# Antibody substitutions against the toxin RelE

The target is the bacterial addiction module toxin RelE.

Target sequence: MRVIKFYRTKTGNCPVEDFLQSLPDKQSKKVAWTLRVVRDLEQVPAQYLKKLKSTDDIWEVRATLGNNTFRLLGFFDGPKLIVLTSGFAKKTNKVPKQEIETAEERKHDYYRRKEQ

Starting antibody Fv, numbered sequentially along each chain: VH: EVQLVESGGGLVQPGGSLRLSCAASGFTFSNFAMNWVRQAPGKGLEWVGEIRFKFFSYTTHYAESVKGRFTISRDDSKNSLYLQMNSLKTEDTAVYYCARDGQEPPPGGSESYRDGPWGQGTTVTVSS VL: DIVMTQTPLSLSVTPGQPASISCKSSQSIADSDDDAALNWVLQKPGQSPQRLIYEVSNRDSGVPDRFSGSGSGTDFTLKISRVEAEDVGVYYCMQDWDRITFGQGTKLEIK

Every structure and binding outcome here comes from prediction, not measurement.

1. Problem: Light D33Y replaces Asp33 in CDR-L1, which has no steady contact with the target. Is this variant predicted to bind more strongly than the start? Solution: No, far more weakly, so the start remains the running best. The variant cannot be placed confidently on the target, leaving no contacts to explain the drop.

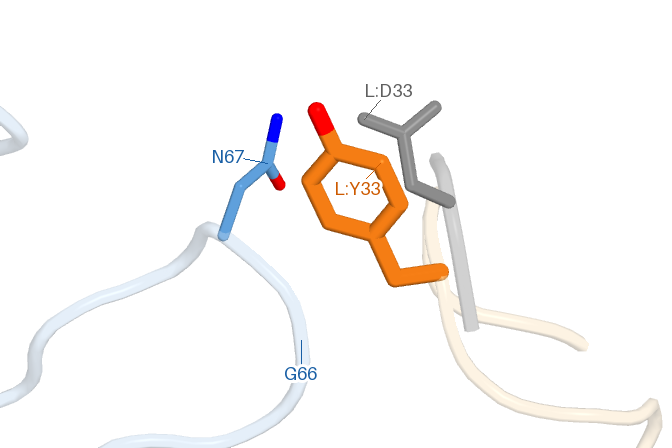
Light D33Y near target Gly66 and Asn67, with the old side chain gray, the new one orange and target residues blue. Each close-up shows one of several predicted models, with close polar atoms joined by dashes; some don't hold up in repeat predictions, and the text doesn't count them.

2. Problem: Heavy D101Q comes with light D31T. Heavy Asp101 in CDR-H3 forms a salt bridge with target Lys29, while light Asp31 in CDR-L1 hydrogen-bonds to target Gln27 and Asn68 and touches Leu65. Would the pair hold the target more firmly? Solution: No, the predicted hold is far weaker, and both are dropped. No reliable pose emerges. Losing the salt bridge may matter, but neither substitution can be blamed alone.

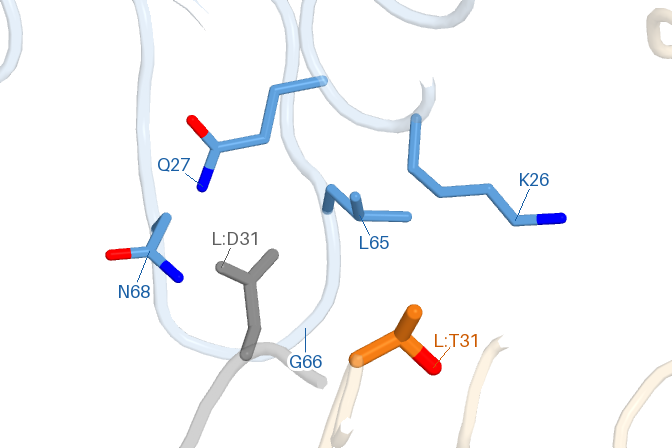
Light D31T with target Lys26, Gln27, Leu65, Gly66 and Asn68.

3. Problem: Heavy Y113E changes Tyr113 in CDR-H3, which lacks a consistent target partner. Does predicted binding rise? Solution: Yes, it rises, and this becomes the running best. Heavy Glu113 forms a salt bridge with target Arg36, and heavy Pro106 settles against the same arginine. The new charge pair probably outweighs the contacts lost with target Lys29 and Ala32.

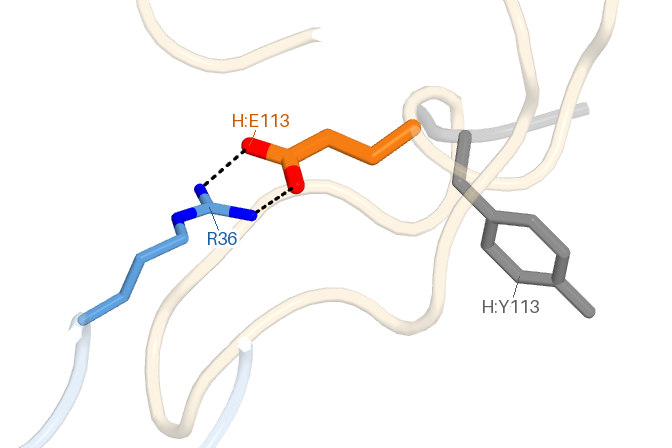
Heavy Y113E with target Arg36.

4. Problem: Light D31Y replaces the aspartate that touches target Leu65 and hydrogen-bonds to Gln27 and Asn68. Keep or toss? Solution: Keep; predicted binding improves greatly, and it joins heavy Y113E in the running best. Light Tyr31 lies against target Lys26 and Leu65 and makes a backbone-to-backbone hydrogen bond with Asn67. Heavy Glu50 gains a salt bridge to target Lys29, while light Glu55 loses one to target Lys26. A ring likely suits the leucine and the lysine's hydrocarbon stem better than a small acid does.

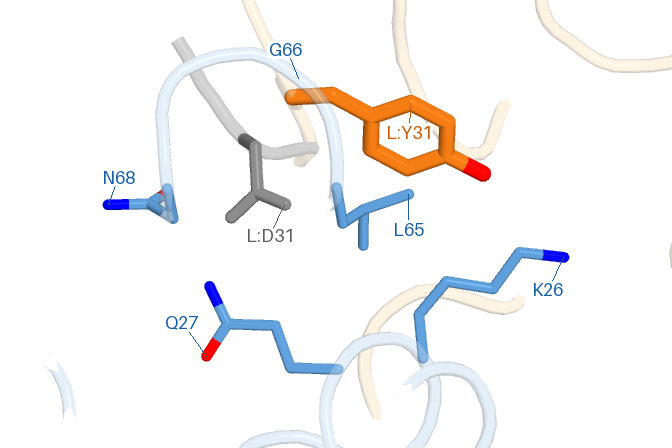
Light D31Y with target Lys26, Gln27, Leu65, Gly66 and Asn68.

5. Problem: Heavy R52K alters Arg52 in CDR-H2, which pairs with target Asp25, hydrogen-bonds to Ser28 and sits near the like-charged Lys29. Is this a worse binder than the running best? Solution: No, it is predicted to bind about the same, and arginine stays. Heavy Lys52 keeps the salt bridge but not the hydrogen bond, suggesting that positive charge is the main requirement.

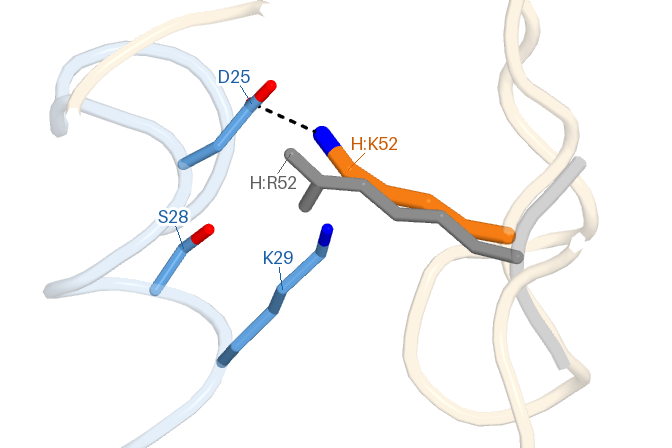
Heavy R52K with target Asp25, Ser28 and Lys29.

6. Problem: Light W97K replaces Trp97 in CDR-L3, which rests on target Pro24, Lys26 and Gln27 and shares backbone hydrogen bonds with Asp25 and Lys26. Does it compromise binding? Solution: Yes, predicted binding is severely compromised, so tryptophan stays. Light Lys97 only grazes target Asp25. The broad indole probably both covers this patch and positions the loop for backbone pairing, which a flexible, charged chain does poorly.

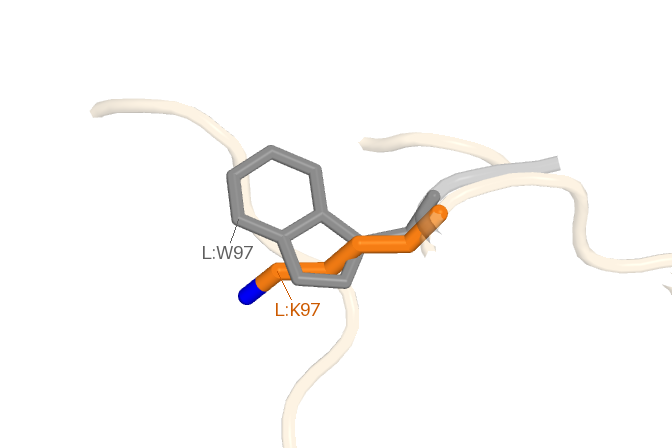
Light W97K, with the old binder laid onto the new pose and no target residue close enough to draw.

7. Problem: Light Y31F removes the hydroxyl from the ring lying against target Lys26 and Leu65. Is this variant a stronger binder than the running best? Solution: No, it is predicted to be equivalent, and tyrosine is retained. Light Phe31 keeps the same packing and the backbone bond to target Asn67. The ring, then, appears to do the work without help from the hydroxyl.

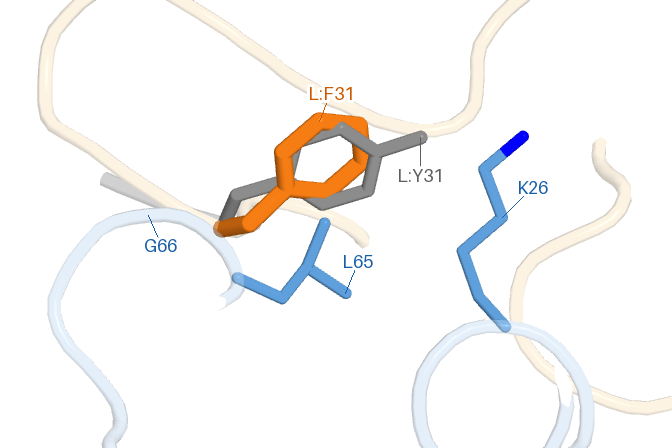
Light Y31F with target Lys26, Leu65 and Gly66.

8. Problem: Light R99P changes Arg99 in CDR-L3, which holds target Asp25 through a salt bridge and a backbone hydrogen bond. Would proline give a firmer grip? Solution: No, the modelled grip is weaker, and the variant is set aside. Light Pro99 makes no lasting contact, and neighbouring light Asp98 stops leaning on target Pro24. Variant 5 loses the same salt bridge without evident cost, so proline's rigidity and missing backbone NH are the likelier causes.

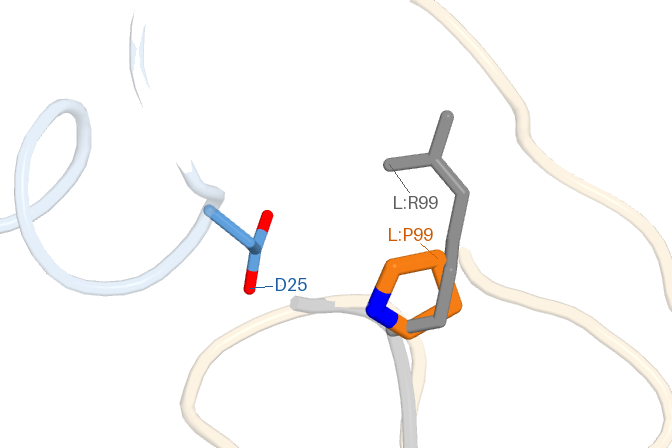
Light R99P with target Asp25.

9. Problem: Heavy F53S shrinks Phe53 in CDR-H2, which brushes target Ala32 in the running best. Does predicted binding rise? Solution: No, it stays flat, and the running best is unchanged. Heavy Ser53 has no steady partner, and heavy Phe56 slips off target Lys29. The ring at heavy position 53 seems to contribute little.

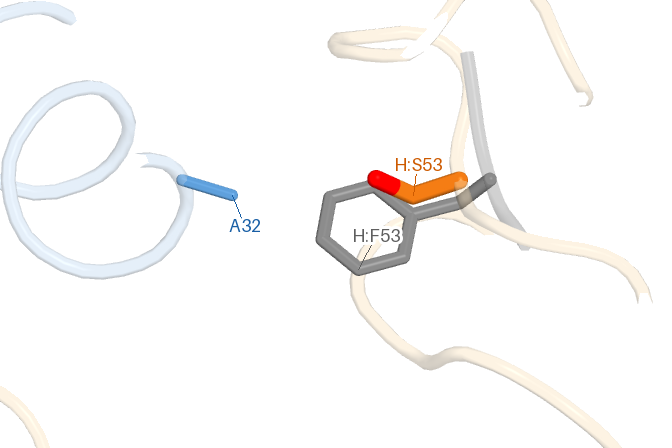
Heavy F53S with target Ala32.

10. Problem: Light Y31E puts an acid in place of the tyrosine that touches target Lys26 and Leu65 and pairs with the Asn67 backbone. Keep or toss? Solution: Toss; predicted binding worsens sharply. Light Glu31 still touches target Leu65 and hydrogen-bonds to Gln27 and Asn68, much like the starting aspartate, but loses the Lys26 packing and backbone bond. Both acids trail the aromatics, suggesting that these polar contacts cannot replace a ring.

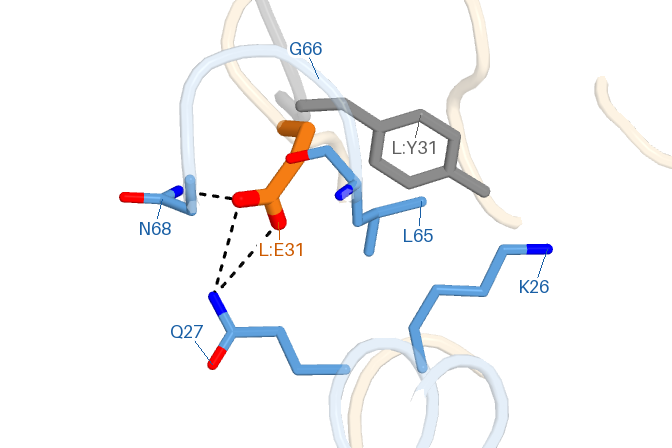
Light Y31E with target Lys26, Gln27, Leu65, Gly66 and Asn68.

11. Problem: Heavy E104D shortens Glu104 in CDR-H3, which forms a salt bridge with target Lys30 and meets Trp33 through packing and a backbone hydrogen bond. Is this a worse binder than the running best? Solution: No, its computed binding is about the same, and glutamate stays. Heavy Asp104 reproduces all those contacts, so the site appears to tolerate either length of acid.

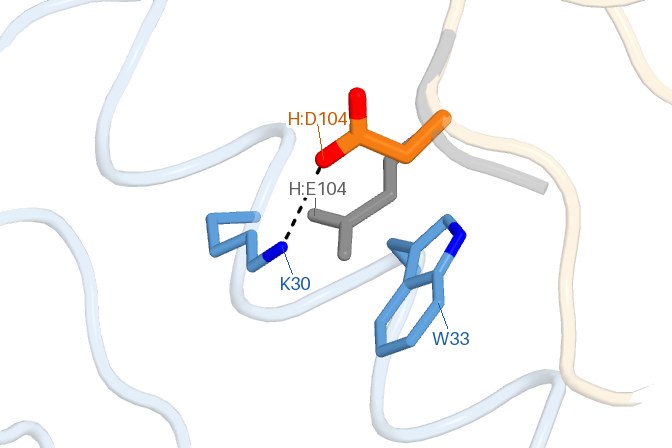
Heavy E104D with target Lys30 and Trp33.

12. Problem: Heavy F55M replaces Phe55 in CDR-H2, which nestles among target Ile4, Ala32, Leu35, Arg36 and Arg39. Does it compromise binding? Solution: No, predicted binding is intact, though no better, so phenylalanine remains. Heavy Met55 loses target Ile4 and Arg39 but still covers Ala32, Leu35 and Arg36. Hydrophobic contact with that helical face is apparently enough.

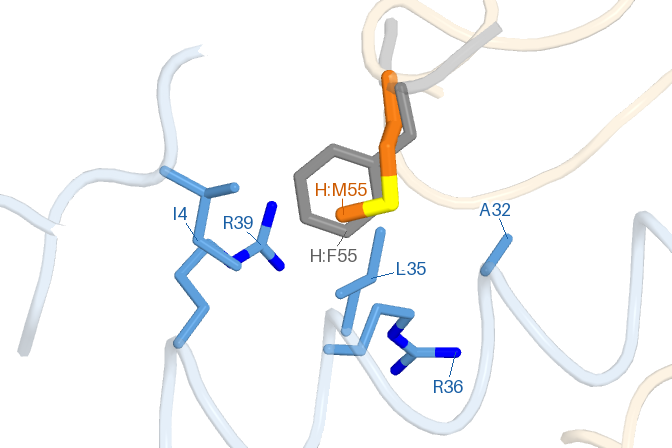
Heavy F55M with target Ile4, Ala32, Leu35, Arg36 and Arg39.

13. Problem: Heavy F53T and heavy F56L come together in CDR-H2. Phe53 skims target Ala32, while heavy Phe56 presses on target Leu20, Ser28, Lys29 and Ala32. Is this variant a stronger binder than the running best? Solution: Yes, it is predicted to be stronger, and both substitutions are carried forward. Each new residue keeps its predecessor's partners. Elsewhere, heavy Asn31 gains a hydrogen bond to target Arg39, heavy Gln103 meets target Trp33, and light Arg99 loses its salt bridge. Smaller side chains may let the loop seat better, but neither substitution can take the credit alone.

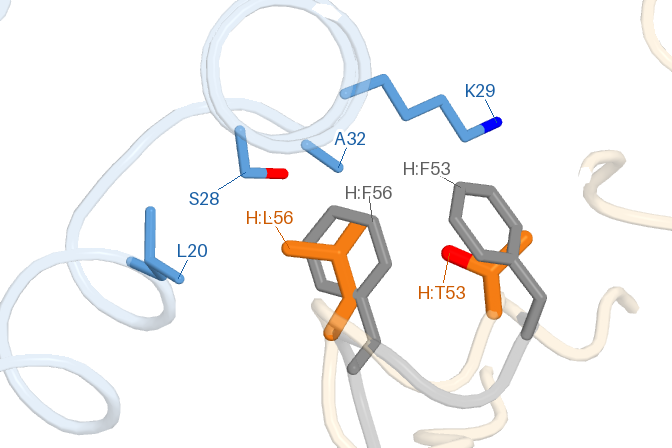
Heavy F56L and F53T with target Leu20, Ser28, Lys29 and Ala32.

14. Problem: Heavy N31K changes Asn31 in CDR-H1, which leans on target Arg36 and hydrogen-bonds to Arg39. Would lysine hold the target more firmly? Solution: No, the expected hold is weaker, so asparagine stays. Heavy Lys31 finds no stable contact, and heavy Pro106 comes away from target Arg36. A longer, positive side chain is probably repelled by the two arginines.

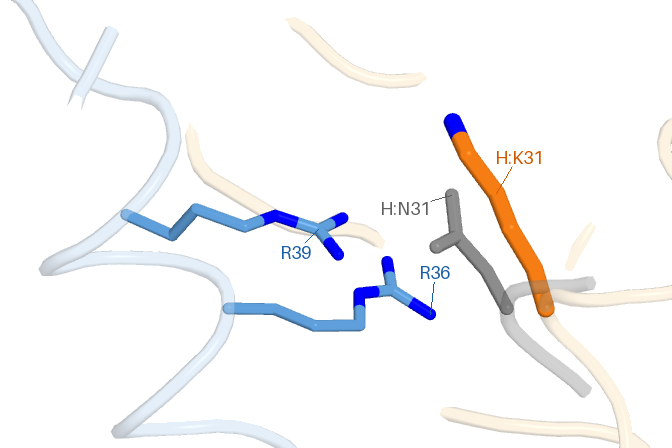
Heavy N31K with target Arg36 and Arg39.

The best design overall is variant 13, which carries heavy F53T, F56L and Y113E plus light D31Y. It is predicted to bind far better than the start, with a confidently modelled interface.

Final sequence: VH: EVQLVESGGGLVQPGGSLRLSCAASGFTFSNFAMNWVRQAPGKGLEWVGEIRTKFLSYTTHYAESVKGRFTISRDDSKNSLYLQMNSLKTEDTAVYYCARDGQEPPPGGSESERDGPWGQGTTVTVSS VL: DIVMTQTPLSLSVTPGQPASISCKSSQSIAYSDDDAALNWVLQKPGQSPQRLIYEVSNRDSGVPDRFSGSGSGTDFTLKISRVEAEDVGVYYCMQDWDRITFGQGTKLEIK

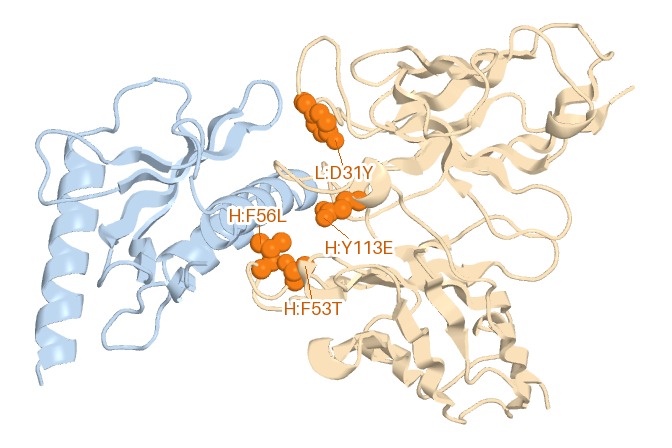
The whole final complex, with the target pale blue, the binder pale orange and side chains that differ from the start as orange spheres.

So what does RelE want from a binder? On the light chain, the predictions favor aromatics around target Lys26: tyrosine or phenylalanine at light 31 and tryptophan at light 97, each combining packing with backbone hydrogen bonding. On the heavy chain, they favor phenylalanine or methionine at 55, and leucine at 56 together with threonine at 53, where a ring seems unnecessary.

They also favor complementary charges: glutamate at heavy 113 for target Arg36, either acid at heavy 104 for target Lys30, and arginine or lysine at heavy 52 for target Asp25. They disfavor acids at light 31, lysine at light 97, proline at light 99, and lysine in place of the neutral asparagine at heavy 31. Tyrosine at light 33 and the pairing of heavy D101Q with light D31T are also predicted to be very costly, though the structures do not show why.